# Substitutions in a minibinder against a Death-on-curing family protein

The site on this Death-on-curing family protein from Methanomicrobiaceae mixes methionine, leucine and isoleucine side chains with acidic ones. A binder has to shield the nonpolar groups from water while accommodating the nearby carboxylates. All structures and binding effects described here were inferred by computation, and none was observed experimentally.

Target sequence: MVDLTVKMIIEVQIHIIMASKHQEDERTEGLVRDYGTLDYLVDEMNYINDSCTKAALMLHGIASRHPFYQGNKRTALAIAEIILMLEGGWYIAAEDEAIDLYVREVACYQHDLNEVKCWLQKNCQKM

Starting binder, 76 residues: QKEDIEEKYKEKIKGLRRLFNRVFGNSDEEFKEEAKKKFKEFEDNENSDKGIDFSQKLIAELMDLFMEEALKLFDQ

The two are predicted to dock like this:
């Protein structure tokens, strides 16, 4: 397993923001609003053995707690996908539009952690 | 056998393409063209006895492409 760190989460956000053409993303690469959330999520992941649960933790935690000024939804999804793919050999087998809608609902507090875990279990397939 | 393998590949390639585009900014067309090139290479070397190995080899090469770019991210 790749050891996920706060630095690695921030690096992923930086790349997402630098690739973005959205005006609201300008100059927000690497800007962390709440380091405590990132520290908490990484620490909690160390007590989880299941890749789907780890991915759910990161997706839910980053999307709903908003540790960044921009890119929280995109970063949350990317980190979850990295964990699923590299650690578990899973990918999210749903349409892009359905994934984007679901992540937006998570960011708007419409799903708790257990619901996100169940959604990933339902929608992920082995590579 | 080849058609079944292509359907399984379509879903797996979609996941890889999504992650790659999200992190590295590649367009769907760029990844699609790269996947087509890898798939055609496998077709030119197709053997019916290698159907499952053919799928696994294509996935491995696409994963290597992704891992090379991802490692640049983590080696900063």

Substitutions refer to the binder. Each mutant was made from, and compared with, the best design so far, called the parent.

## The binder's helical faces

The helix 3 substitution p.Met67Val left predicted binding about the same. Neither the starting design nor this mutant could be placed reliably on the target, so no contacts could be compared. The parent was retained.

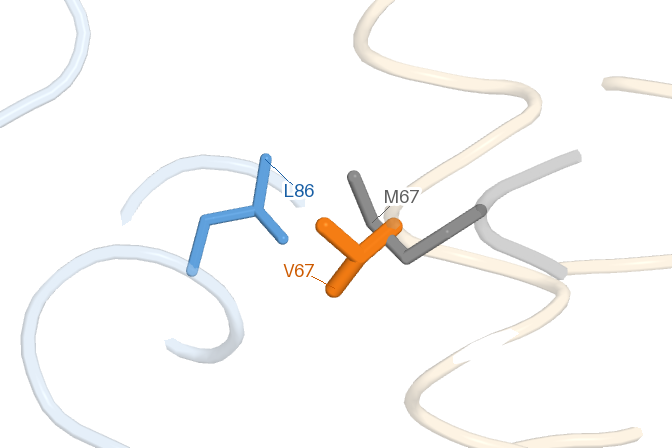
The p.Met67Val substitution near target Leu86, with the old side chain gray, the new one orange and target residues blue. These views use one predicted model apiece and draw its polar contacts as dashes; the text goes by what most predictions agree on, which may be fewer bonds.

Combining p.Leu19Gln in helix 1 with p.Gln76Ile at the C-terminus was also roughly neutral by the score. One position became more polar and the other less so, but the binding mode remained uncertain and neither change was kept.

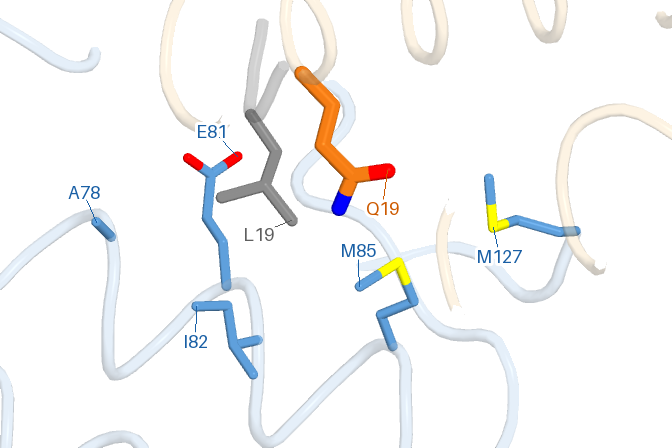
The p.Leu19Gln substitution with target Ala78, Glu81, Ile82, Met85 and Met127.

The p.Leu16Gln mutant was a poorer predicted binder and was dropped. An amide may suit this helix 1 position less than a hydrocarbon, although there was no dependable complex in which to check.

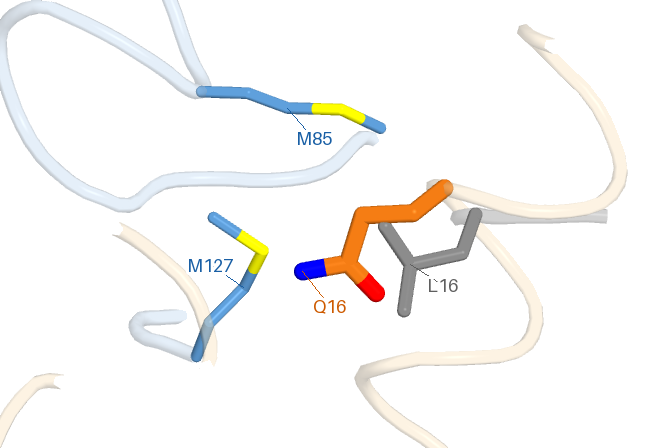
The p.Leu16Gln substitution with target Met85 and Met127.

Together, p.Arg18Ala and p.Phe24Tyr gave a predicted loss and were discarded. They removed a charge from helix 1 and added a hydroxyl to the following loop. Placement was still unresolved, and neither could be blamed individually.

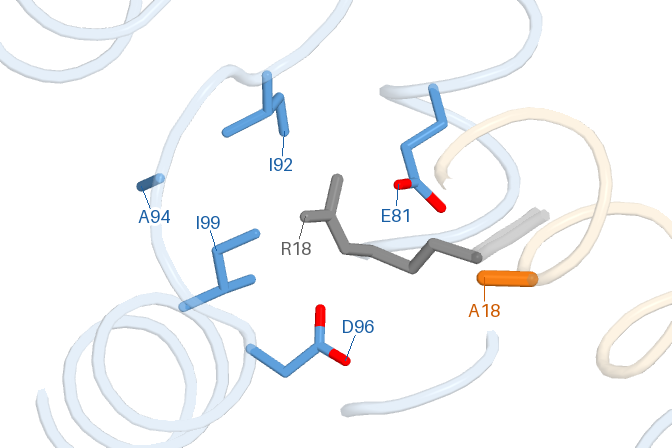
The p.Arg18Ala substitution with target Glu81, Ile92, Asp96 and Ile99.

With p.Lys14Tyr and p.Leu16Met, predicted binding was essentially unchanged. These helix 1 substitutions likewise yielded no well-defined complex, and the starting design remained the parent.

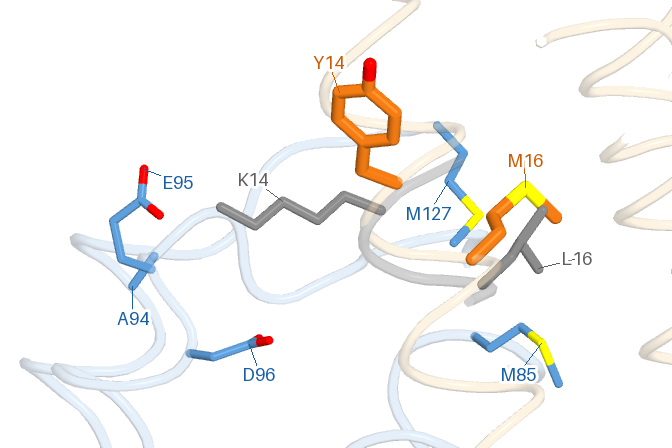
The p.Lys14Tyr and p.Leu16Met substitutions with target Met85, Glu95, Asp96 and Met127.

The pair p.Gly15Ala and p.Leu73Val produced a large predicted gain and was carried forward. The binder now adopted a defined position, with Ala15 of helix 1 against target Tyr91 and Val73 of helix 3 against target His15. Alanine favors a helix more than glycine does, and valine may have fitted better than leucine, but their contributions were not separated.

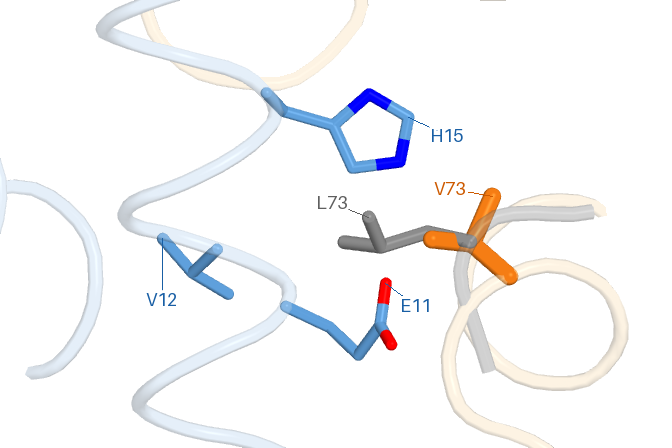
The p.Leu73Val substitution with target Glu11, Val12 and His15.

## Helix 3 and the two ends of the target chain

The p.Val73Ile mutant was superior by the score and became the parent. Isoleucine kept the contact with target His15 and also reached target Glu11. It shares valine's branch at the beta carbon, so its extra carbon probably covered more of the target helix without greatly altering the fit.

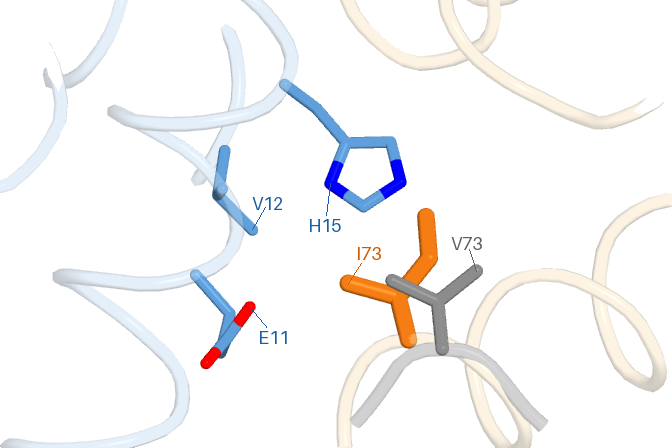
The p.Val73Ile substitution with target Glu11, Val12 and His15.

No appreciable predicted change followed p.Met63Leu, which was not adopted. Both side chains lay against target Met85 and Met127, suggesting that either nonpolar shape sufficed. Binder Glu11 gained a contact with target Ala93, without evident benefit.

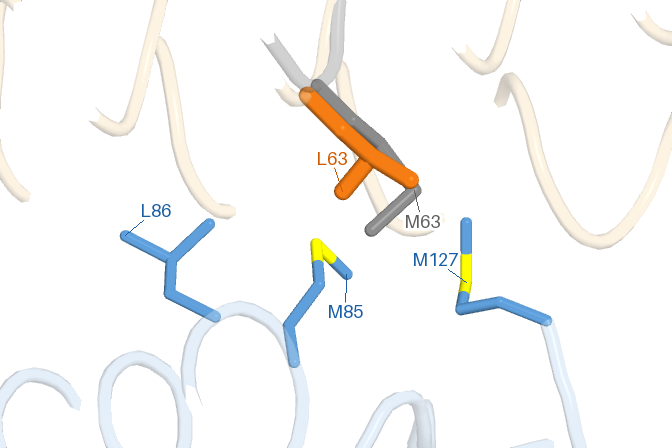
The p.Met63Leu substitution with target Met85, Leu86 and Met127.

Predicted binding was weaker with p.Phe74Tyr, so phenylalanine stayed. The ring still met target Met8 and now also touched target Asp3. The added hydroxyl found no hydrogen bond to the target, and may have been costly to remove from water in largely nonpolar surroundings.

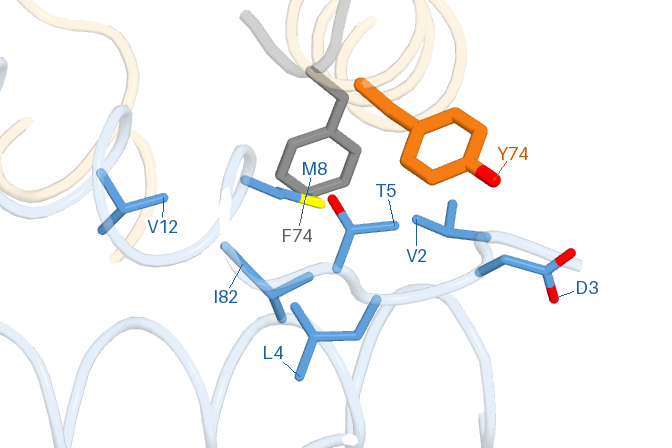
The p.Phe74Tyr substitution with target Val2, Asp3, Leu4, Met8, Val12 and Ile82.

## Helix 1 along the target's strands and acidic patch

The p.Lys12Ala mutant was inferior by the score and was rejected. Lysine had rested against target Tyr91 and Met127 and hydrogen-bonded to the Met127 backbone, whereas alanine reached only Tyr91. Binder Glu11 lost its hydrogen bond to Tyr91 and lay near the like charge of target Glu95. Binder Val23 and Asn26 also lost contact with target Ile82 and His15, respectively, suggesting that the lysine helped position the whole helix.

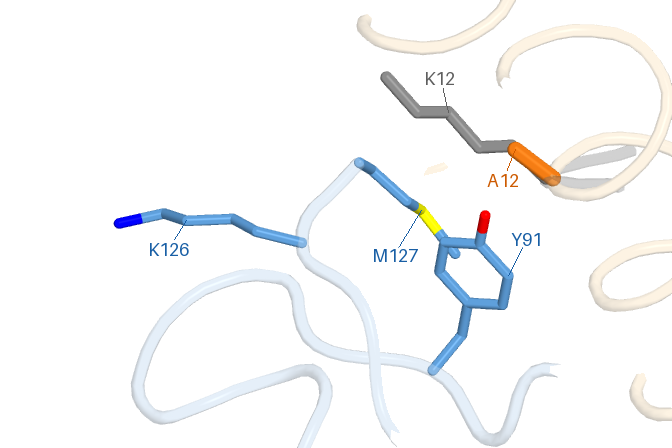
The p.Lys12Ala substitution with target Tyr91, Lys126 and Met127.

A predicted loss accompanied p.Glu11Ile, which was not kept. Isoleucine touched target Tyr91 and Ala93 but could not reproduce the glutamate's hydrogen bond to Tyr91. In this parent, extra nonpolar contact apparently did not compensate for the polar interaction.

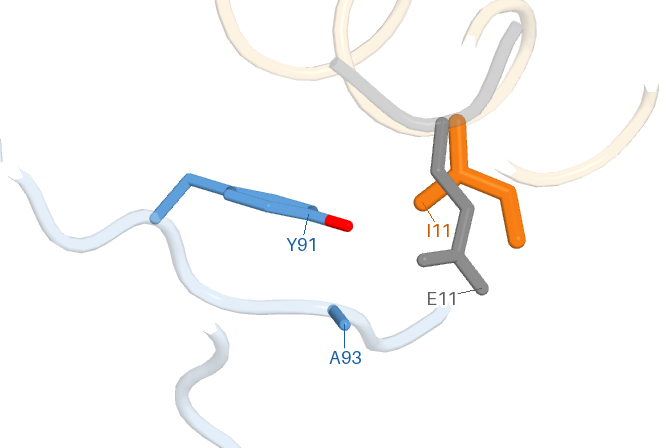
The p.Glu11Ile substitution with target Tyr91 and Ala93.

The p.Arg18Leu mutant was a far better predicted binder and became the parent. Arginine had formed salt bridges with target Glu81 and Asp96, hydrogen-bonded to the Ile92 backbone and touched Ile99, while leucine merely rested against Asp96. However, binder Arg22 now paired with Asp96, and binder Asn26 gained a backbone hydrogen bond to target His15 and a contact with Ala19. Binder Glu11 left target Tyr91, and binder Leu16 left target Met85.

Leucine may have let helix 1 settle into a better position, with Arg22 serving the acidic patch. The earlier p.Arg18Ala mutant, paired with another substitution in a different parent, could not show whether removing arginine alone was enough.

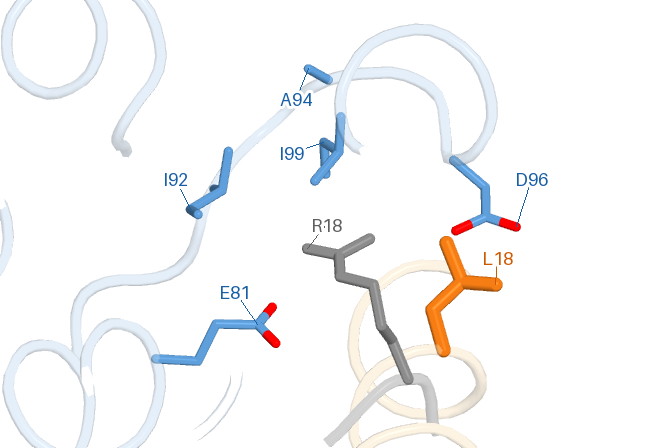
The p.Arg18Leu substitution with target Glu81, Ile92, Asp96 and Ile99.

Predicted binding was much weaker with p.Leu16Phe, and leucine was retained. Both residues contacted target Met127, but binder Ile59 lost its own contact with that methionine. The rigid ring may have crowded the meeting point of helices 1 and 3. Given the earlier glutamine and methionine mutants, this position appeared to suit a medium-sized nonpolar side chain.

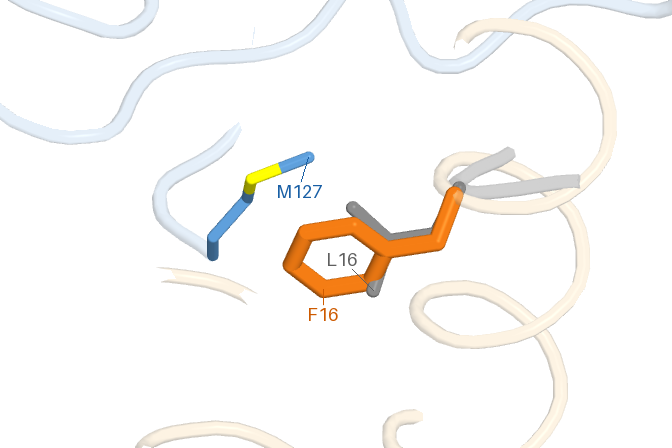
The p.Leu16Phe substitution with target Met127.

## The rim and flanks of the interface

The p.Asp75His mutant was about equal to the parent by the score and was set aside. At the end of helix 3, aspartate had only grazed target Lys7, and histidine only grazed Met8, consistent with a peripheral position.

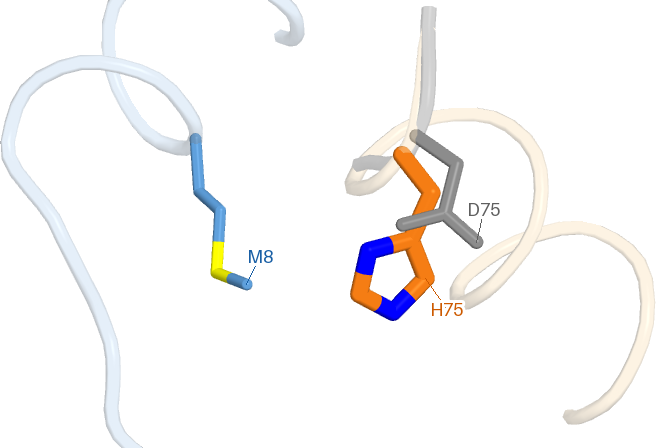
The p.Asp75His substitution with target Met8.

Little changed in predicted binding with p.Glu11Ser, and it was not adopted. Neither side chain engaged the target consistently, although binder Leu19 lost its contact with target Glu81. Unlike in the isoleucine mutant's parent, the glutamate had no hydrogen bond to target Tyr91 to lose, which may explain the tolerance.

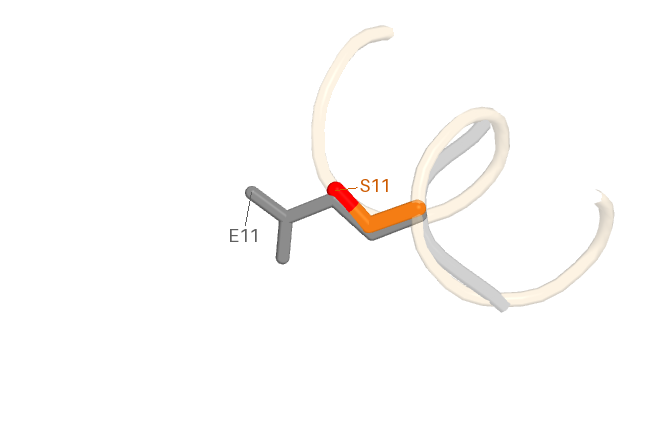
The p.Glu11Ser substitution, with no target residue close enough to be drawn.

The combination of p.Lys8Asp and p.Leu18Arg caused a large predicted loss and was rejected. Lys8 had made no persistent contact, and Asp8 only brushed target Tyr91 and Gln125. Arg18 recovered its former interactions, including both salt bridges, while binder Arg22 switched from target Asp96 to Asp100. The Asn26 backbone bond to target His15 and the Ile59 contact with target Met127 disappeared. This largely reversed the rearrangement seen with p.Arg18Leu, implicating the arginine, although Asp8 may have contributed.

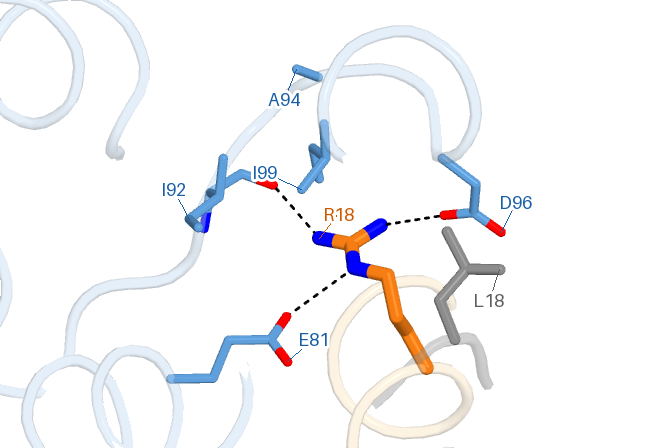
The p.Leu18Arg substitution with target Glu81, Ile92, Asp96 and Ile99.

The p.Ile73Glu mutant was far inferior by the score and was discarded. Glutamate hydrogen-bonded to target His15 but gave up isoleucine's nonpolar contacts with Val12 and His15. Binder Met67 and Phe74 gained contacts with target Val2 and Glu11, respectively, while binder Leu19, Arg22 and Val23 lost theirs with target Glu81, Leu77 and Ala78. Partly burying a carboxylate probably cost more than the hydrogen bond returned, and may have shifted the binder.

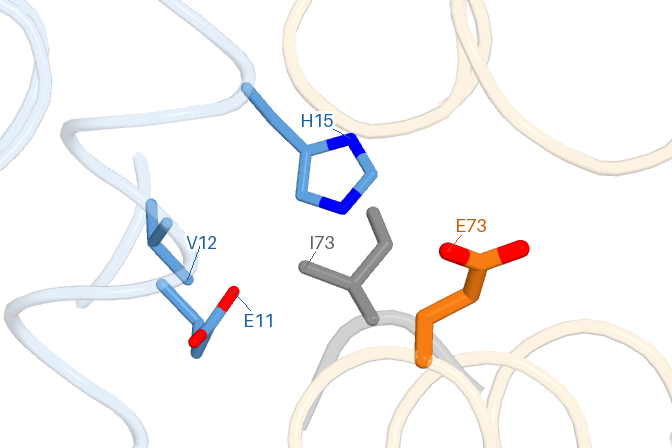
The p.Ile73Glu substitution with target Glu11, Val12 and His15.

## The assembled interface

The best design carried p.Gly15Ala, p.Arg18Leu and p.Leu73Ile relative to the start. It was a far better predicted binder, with a confidently modelled interface.

Final sequence: QKEDIEEKYKEKIKALRLLFNRVFGNSDEEFKEEAKKKFKEFEDNENSDKGIDFSQKLIAELMDLFMEEALKIFDQ

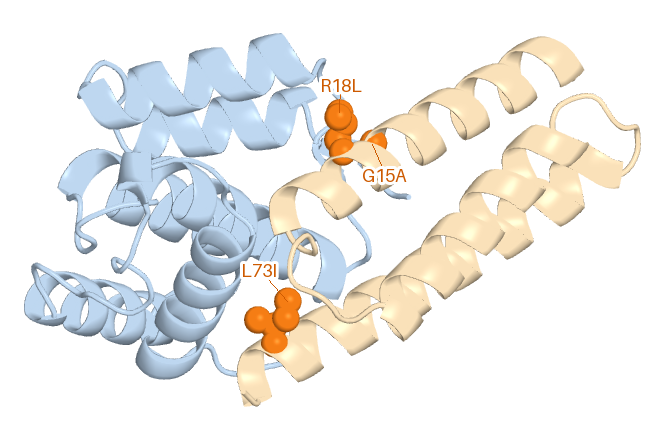
The final complex, with the target pale blue, the binder pale orange and side chains that differ from the start shown as orange spheres.

The predictions favored a nonpolar face on helix 3. Binder Ile73 covered target Val12 and His15, and Phe74 met target Val2, Leu4, Met8, Val12 and Ile82. Binder Met63, Phe66 and Met67 surrounded target Met85, with leucine also tolerated at position 63.

On helix 1, they favored a long hydrogen-bond donor, Lys12, reaching the target Met127 backbone, with small Ala15 against target Tyr91 and medium-sized Leu16 against Met127. The acidic patch was best served by neutral Leu18 beside Arg22, which bridged target Glu81 and Asp96, while binder Lys14 paired with target Glu95. Binder Val23 covered target Ala78 and Ile82, and loop residues Asn26 and Ser27 hydrogen-bonded to target His15.

The predictions disfavored a carboxylate at binder position 73, a ring hydroxyl at 74, phenylalanine or glutamine at 16, and shortening Lys12 to alanine. They also disfavored arginine at 18 despite its salt bridges, which seemed to matter less than the seating of the whole helix.